# Binder edits against a DUF2019 domain-containing protein

The target, a DUF2019 domain-containing protein from Bacillota: MNKDMIELIEEFIENAIIHGKATYDGDYKRGNKAGDKLFEICQMMKENIGLAQNMLDILLCNDEPNVKIWACSIALDMGYKVIEVEKMLRKLSEMPEIGILGFDAKMILETMDKL

The starting minibinder: MPFNTLESYARAFKMAAEEDPDFDLDELLEDLGIKSEKVKDAFYALKDKYDENGLSLEESIEFLREKLQ

Here is the predicted structure of the unmutated complex.
């Protein structure tokens, strides 16, 4: 595994956890900062499909709900593992214990359906 | 693409309000896992504003931004 890819995965996970916590706490400035970093990583992934698919194969297996949500959303945007990812998002949307993150997952699925 | 925090709030509010204009805001906040009084107060203010004139998604996001800044 490339050292640069490992660092990107670690940054992705860290910032997705921060973003999720900030959403519960109402700290939108901290959440937006974490989201900006995630968006930057997402842009790098879209420009390098091989890197993106290798990263997603790892990130989709992460236990943190918001890591899965971000990874699923990117996979959908890229058309990668779409059926599996839709199933993951649907499962997350049905988990009451994750609160607003479950609503996020539901709304991501609804946005996709309108396309 | 996932939503920023303010967009998540605004979309959750809009979904509830469109489903039932008389929705129980306290029940929504509990379902979302929101415990912060600052965030709850912002939602109460948003509902008051929404009940007066309605609000687009973008207007709701900007309203929440001003309340939470």
């Amino acid at each position: 595994m490339n050292k640069d890819m490992i660092e990107l995965i670690e940054e992705f996970i860290e910032n997705a956890i921060i973003h999720g916590k900030a959403t519960y706490d109402g700290d939108y400035k901290r959440g937006n900062k974490a989201g900006d970093k995630l968006f930057e990583i997402c842009q790098m992934m879209k420009e390098n499909i091989g890197l993106a698919q290798n990263m997603l194969d790892i990130l989709l297996c992460n236990d943190e709900p918001n890591v899965k949500i971000w990874a699923c959303s990117i996979a959908l945007d890229m058309g990668y593992k779409v059926i599996e990812v839709e199933k993951m998002l649907r499962k997350l949307s049905e988990m009451p214990e994750i609160g607003i993150l479950g609503f996020d997952a539901k709304m991501i699925l609804e946005t996709m359906d309108k396309l | 693409m996932p939503f920023n925090t303010l967009e998540s709030y605004a979309r959750a509010f809009k979904m509830a309000a469109e489903e039932d204009p008389d929705f129980d805001l306290d029940e929504l906040l509990e379902d979302l896992g929101i415990k912060s009084e600052k965030v709850k107060d912002a939602f109460y203010a948003l509902k008051d504003k929404y009940d007066e004139n309605g609000l687009s998604l973008e207007e709701s996001i900007e309203f929440l931004r001003e309340k939470l800044q």

All structures and outcomes here are computed predictions, not measurements.

1. Introducing methionine 1 to serine, serine 8 to proline and tyrosine 9 to phenylalanine greatly lowers predicted affinity. The mutant cannot be placed reliably. Originally, Met1 lies against the target's Phe39, Cys42, Trp70 and Ile74, Ser8 hydrogen-bonds to target Asp104, and Tyr9 bonds to the backbone of target Thr23 and Gly26. The edits shrink the first side chain and remove both hydroxyls, and proline may also distort helix 1.

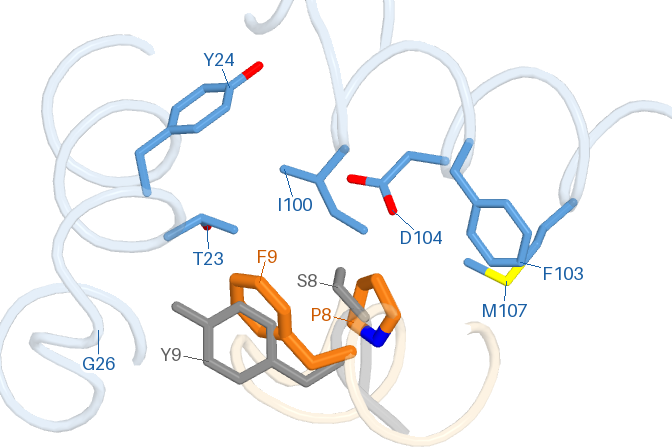
Tyrosine 9 to phenylalanine and serine 8 to proline near target Thr23, Gly26 and Asp104, with old side chains gray, new ones orange and target residues blue. Only one of the repeated predictions is pictured each time, with dashes for its possible hydrogen bonds; the text counts only contacts that most of the models share.

2. Carrying serine 36 to lysine, the binder is predicted to bind more strongly, and this becomes the working design. In this loop, serine only grazes the target's Asp25, whereas lysine rests against it. Greater reach and a complementary charge probably help, although no salt bridge is modelled.

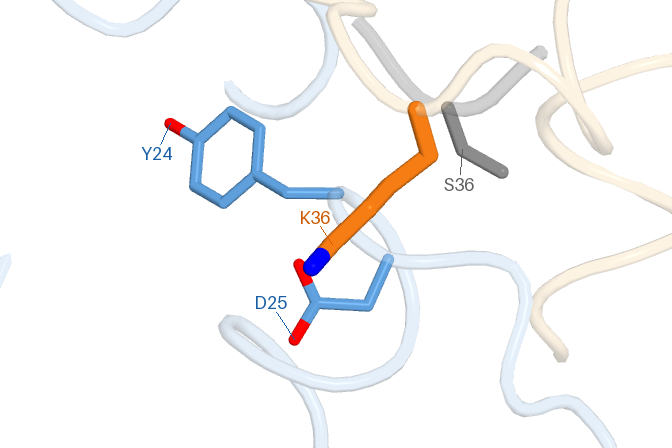
Serine 36 to lysine beside target Tyr24 and Asp25.

3. The expectation is that methionine 1 to arginine, threonine 5 to valine and methionine 15 to valine together strengthen binding, so all three are kept. Val5, in helix 1, gives up a hydrogen bond to target Thr23 but adds target Ala22 and Gly26 to its contacts with Thr23 and Tyr28, suggesting that a small nonpolar group suits this spot. Arg1 keeps the backbone bond to target Ser73 without methionine's packing. Val15 retains only target Phe103, which the binder's Arg11 now also meets. No single edit can take the credit.

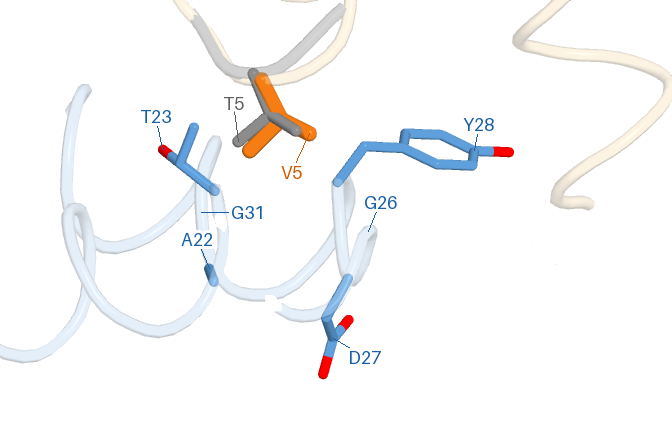
Threonine 5 to valine among target Ala22, Thr23, Gly26 and Tyr28.

4. The mutant with leucine 6 to valine and leucine 32 to phenylalanine is expected to bind more weakly than the working design. Val6 still meets the target's Tyr28. Phe32, in helix 2, keeps the backbone bond to target Ile100 and adds target Phe103, but the binder's Ser8 stops touching Ile100. The larger ring may disturb the fit there.

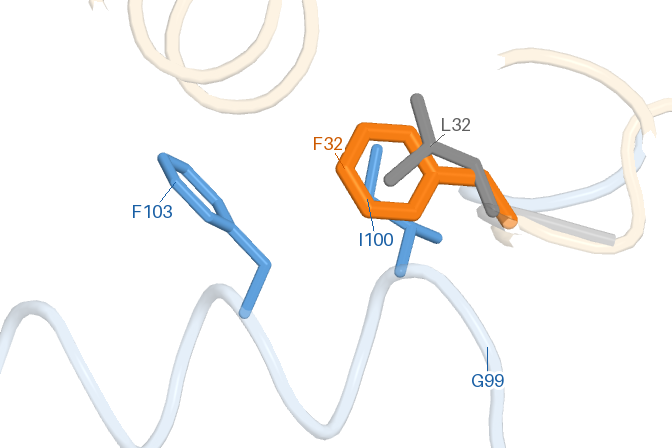
Leucine 32 to phenylalanine beside target Ile100 and Phe103.

5. Introducing serine 8 to glycine sharply reduces predicted affinity. The hydrogen bond to target Asp104 disappears, and contact with target Ile100 becomes marginal. The binder's Val5 shifts from target Gly26 toward Gly31 and Asn32, and its Ile34 leaves target Tyr24. Serine's hydroxyl may hold helix 1 in position, and glycine may also loosen the helix itself.

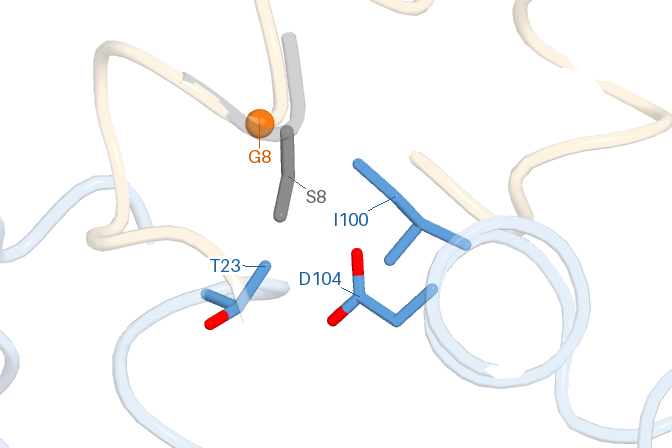
Serine 8 to glycine near target Thr23, Ile100 and Asp104.

6. With arginine 11 to methionine, valine 15 to lysine and lysine 36 to asparagine, predicted binding is about unchanged, and the working design stands. Met11 and Lys15 each add target Met107 to their Phe103 contact, and Lys15 forms a salt bridge with target Glu110. Asn36, however, only brushes target Asp25. Gains along helix 1 may offset the loss in the loop.

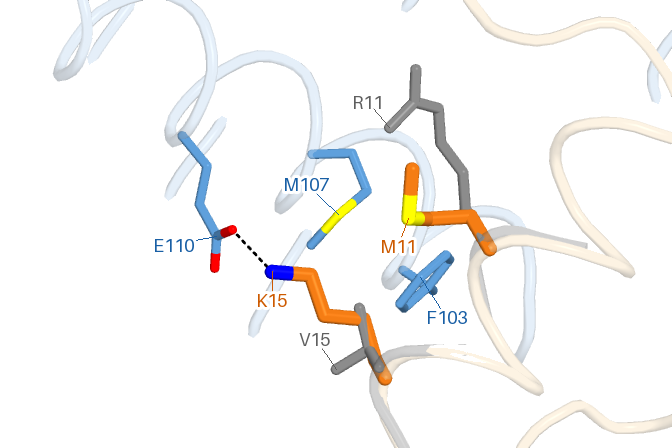
Valine 15 to lysine and arginine 11 to methionine near target Phe103, Met107 and Glu110.

7. The forecast for tyrosine 9 to threonine, leucine 32 to tyrosine and lysine 36 to tryptophan is much weaker binding. Thr9 still touches the target's Ile100 but loses both backbone partners, Thr23 and Gly26, probably because its hydroxyl cannot reach them. Trp36 makes little contact with target Asp25. Tyr32 adds target Phe103, evidently without compensating.

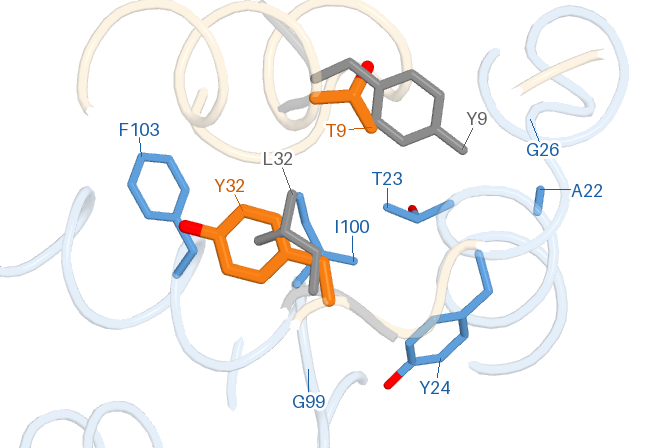
Tyrosine 9 to threonine and leucine 32 to tyrosine near target Thr23, Gly26, Ile100 and Phe103.

8. The mutant with asparagine 4 to phenylalanine and leucine 32 to aspartate is expected to bind far more weakly. Phe4 settles against target Asn32 and Gly35, where asparagine made little contact. Asp32 keeps leucine's contacts with target Ile100, but puts a charge beside a hydrophobic side chain, which is probably costly. The binder's Val5 and Ile34 shift as they do in mutant 5.

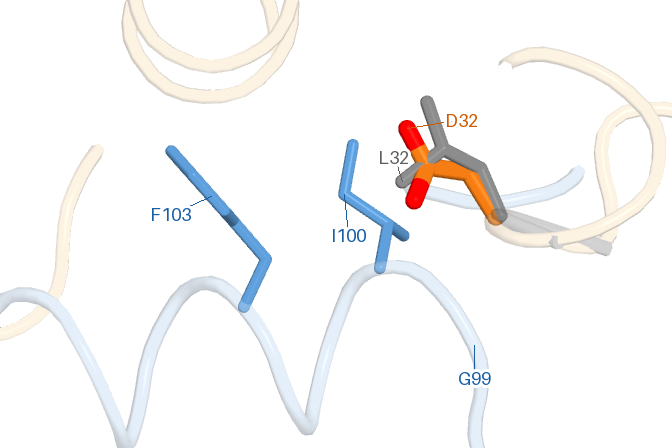
Leucine 32 to aspartate beside target Gly99, Ile100 and Phe103.

9. Introducing tyrosine 9 to lysine and glutamine 69 to tryptophan cuts predicted affinity severely. No dependable binding arrangement emerges. The terminal Gln69 only skims target Tyr28, so the likelier cause is the loss of Tyr9. Flexible, charged lysine is a poor substitute for a ring that touches target Ile100 while directing a hydroxyl at the target's backbone.

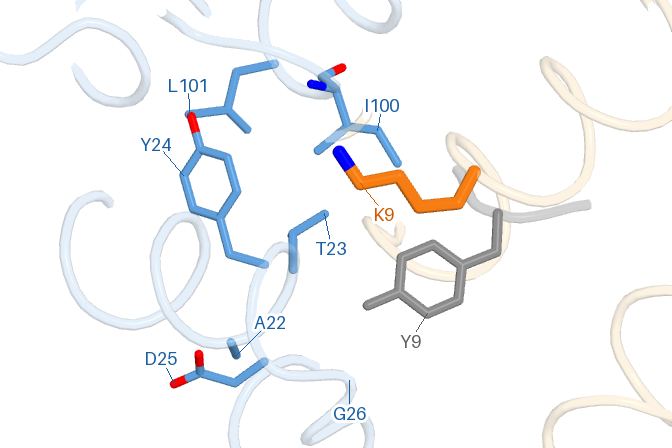
Tyrosine 9 to lysine, overlaid on the earlier design's pose, near target Thr23, Gly26 and Ile100.

10. Carrying proline 2 to asparagine, aspartate 31 to glutamate and isoleucine 34 to arginine, the binder is predicted to be far weaker. Polar Asn2 largely loses proline's fit against target Trp70 and Ser73. Neighboring Arg1 gains a salt bridge to target Asp77 but loses its backbone bond to Ser73. Glu31 stays peripheral and Arg34 still meets target Tyr24, so the displaced N-terminus seems the likelier problem.

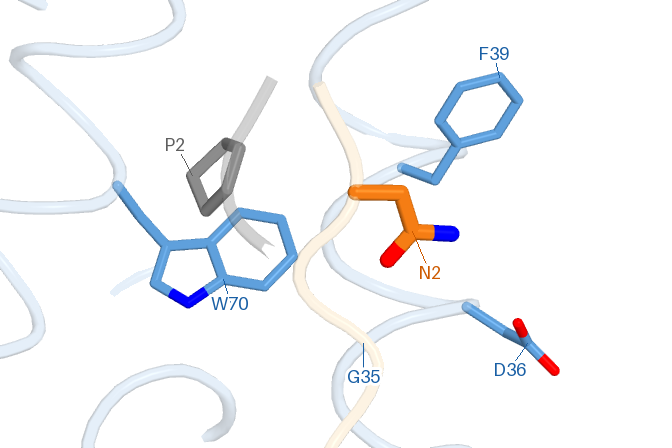
Proline 2 to asparagine near target Asp36 and Trp70, with the old binder overlaid on the new pose.

11. The expectation is that valine 5 to phenylalanine, valine 15 to isoleucine and leucine 32 to methionine greatly weaken binding. Phe5 trades target Ala22 for Asp27, Ile15 loses target Phe103, and Met32 keeps its contacts with target Ile100. The binder's Arg1 lets go of target Ser73, and its Pro2 of both Ser73 and Trp70. A bulky ring at position 5 may lever the N-terminus away.

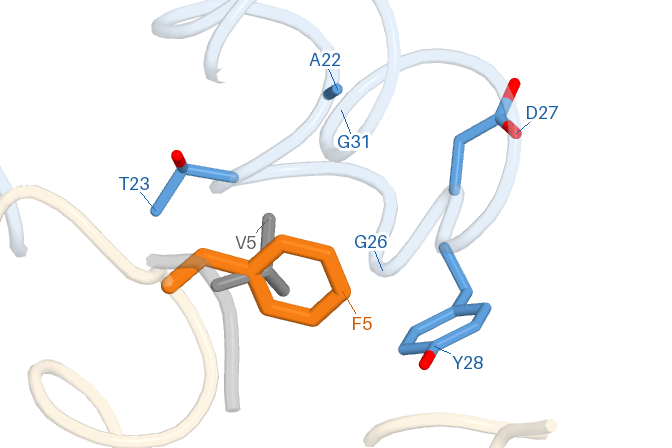
Valine 5 to phenylalanine among target Ala22, Thr23, Asp27 and Tyr28.

12. The serine 8 to histidine mutant is expected to bind much more weakly than the working design. Histidine touches the target's Thr23, Ile100 and Asp104 but lacks serine's hydrogen bond to Asp104. Glycine also loses that bond, so it appears to matter more than filling the space.

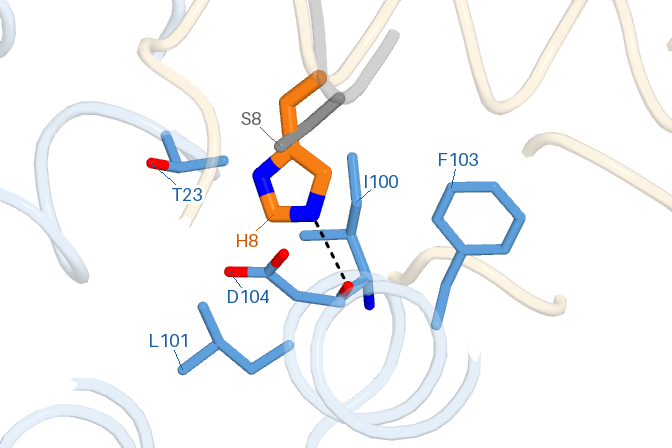
Serine 8 to histidine among target Thr23, Ile100 and Asp104.

13. Introducing leucine 6 to valine and arginine 65 to isoleucine lowers predicted affinity substantially. The original side chains, from helices 1 and 4, both lie against the target's Tyr28, and neither replacement holds a stable target contact. Val6 does reach that ring in mutant 4, so shortening both side chains together may be what releases it.

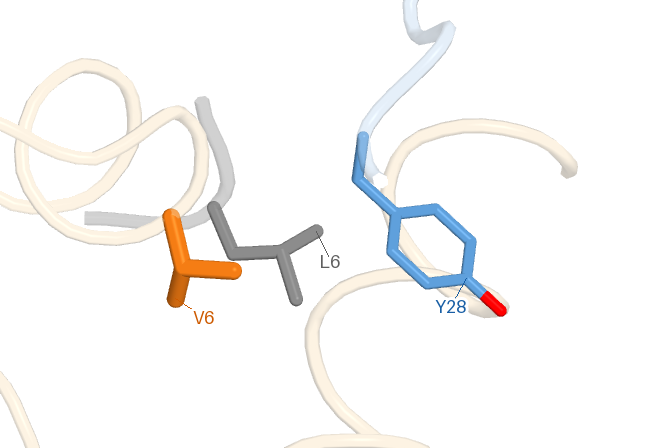
Leucine 6 to valine near target Tyr28.

14. With leucine 6 to arginine and serine 8 to alanine, the binder is predicted to be much weaker. Arg6 keeps contact with target Tyr28, but the binder's Arg65 loses it, and its Arg1 sits near the like-charged target Lys46. Alanine favors helices yet cannot hydrogen-bond to target Asp104, again suggesting that the hydroxyl matters.

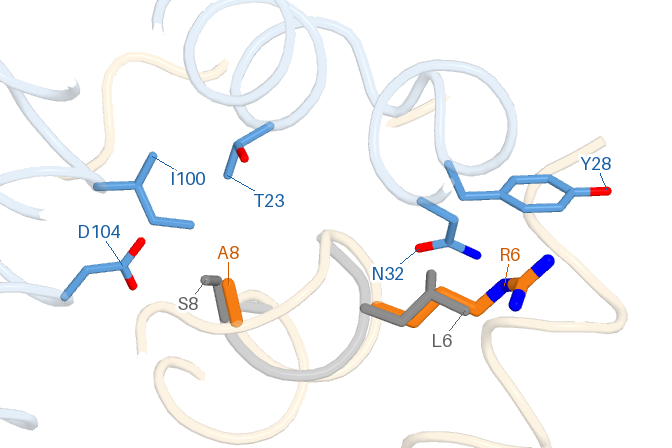
Serine 8 to alanine and leucine 6 to arginine near target Tyr28, Ile100 and Asp104.

15. The forecast for phenylalanine 3 to proline with arginine 11 to methionine is stronger binding, and both edits join the working design. Pro3 keeps the backbone bond to target His19 and the contact with target Asp104. It gives up target Met107, which Met11 picks up alongside Phe103, while the binder's Pro2 gains target Ile108. Proline may stiffen the N-terminal loop and methionine may suit the hydrophobic patch, but neither is tested alone.

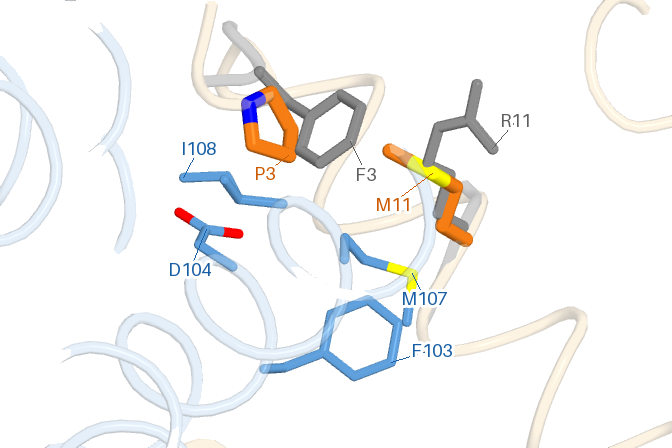
Phenylalanine 3 to proline and arginine 11 to methionine near target Phe103, Asp104, Met107 and Ile108.

16. The mutant with arginine 1 to leucine, lysine 36 to tryptophan and valine 39 to asparagine is expected to bind far more weakly. Its position on the target is uncertain. In the working design, Arg1 lies against target Phe39 and Trp70 and hydrogen-bonds to the backbone of target Gly35, a bond leucine's side chain cannot make. The charge beside target Asp25 also goes, while Val39 has little contact to lose.

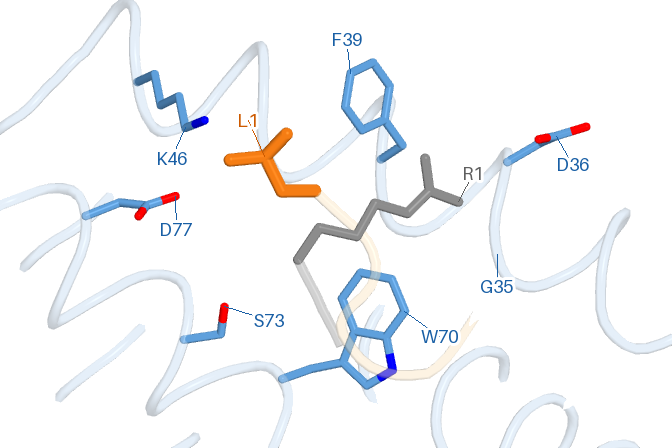
Arginine 1 to leucine near target Gly35, Phe39 and Trp70.

17. Introducing arginine 1 to histidine, proline 3 to alanine and lysine 36 to isoleucine decreases predicted affinity. His1 leaves target Gly35 and Phe39, bonds to target Asn66 and takes over much of the surface held by the binder's Pro2, which loses target Ile69, Trp70 and Ser73. Ala3 moves from target Asp104 to Gly35, and Ile36 touches target Asp25 without a complementary charge. Either the rearranged loop or the lost charge could be responsible.

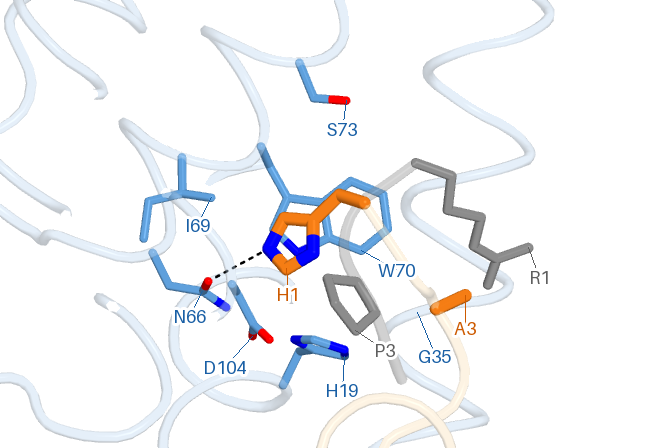
Arginine 1 to histidine and proline 3 to alanine near target His19, Gly35, Asn66 and Trp70.

The best design overall is mutant 15, with a confidently modelled interface and much stronger predicted binding than the start. It carries methionine 1 to arginine, phenylalanine 3 to proline, threonine 5 to valine, arginine 11 to methionine, methionine 15 to valine and serine 36 to lysine.

Its sequence is: RPPNVLESYAMAFKVAAEEDPDFDLDELLEDLGIKKEKVKDAFYALKDKYDENGLSLEESIEFLREKLQ

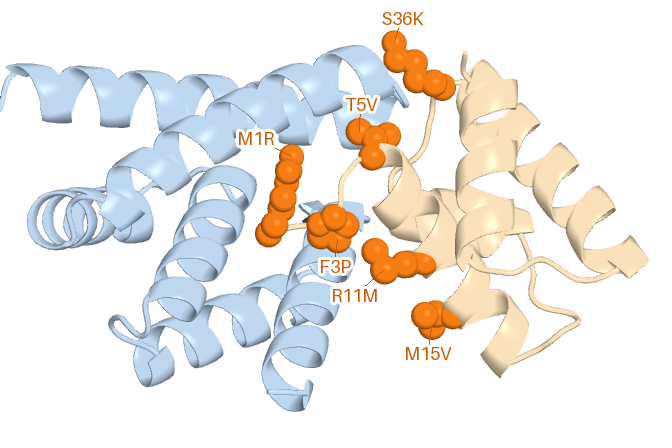
The final complex, with the target pale blue, the binder pale orange and side chains that differ from the start as orange spheres.

The predictions most clearly favor two features of the binder: a small hydroxyl at position 8 bonding to target Asp104, and a long, positive side chain at position 36 beside target Asp25. Both rest on single edits. The remaining preferences come from combined edits and are less certain.

At the binder's N-terminus, the predictions favor Arg1, Pro2 and Pro3 along the surface around target Trp70, with backbone bonds to target Ser73 and His19. In helix 1 they favor compact Val5 against target Ala22 and Thr23, Tyr9 reaching the backbone of target Thr23 and Gly26, and nonpolar Met11 and Val15 over target Phe103. The binder's Leu6, Arg65 and Leu68 cover target Tyr28, its Leu32 meets target Ile100, and its Ile34 meets target Tyr24.

They disfavor replacing the binder's Ser8, Tyr9 or Pro2, placing a ring at position 5, placing a ring or negative charge at position 32, and shortening positions 6 and 65 together. New contacts tend not to pay when they displace established ones.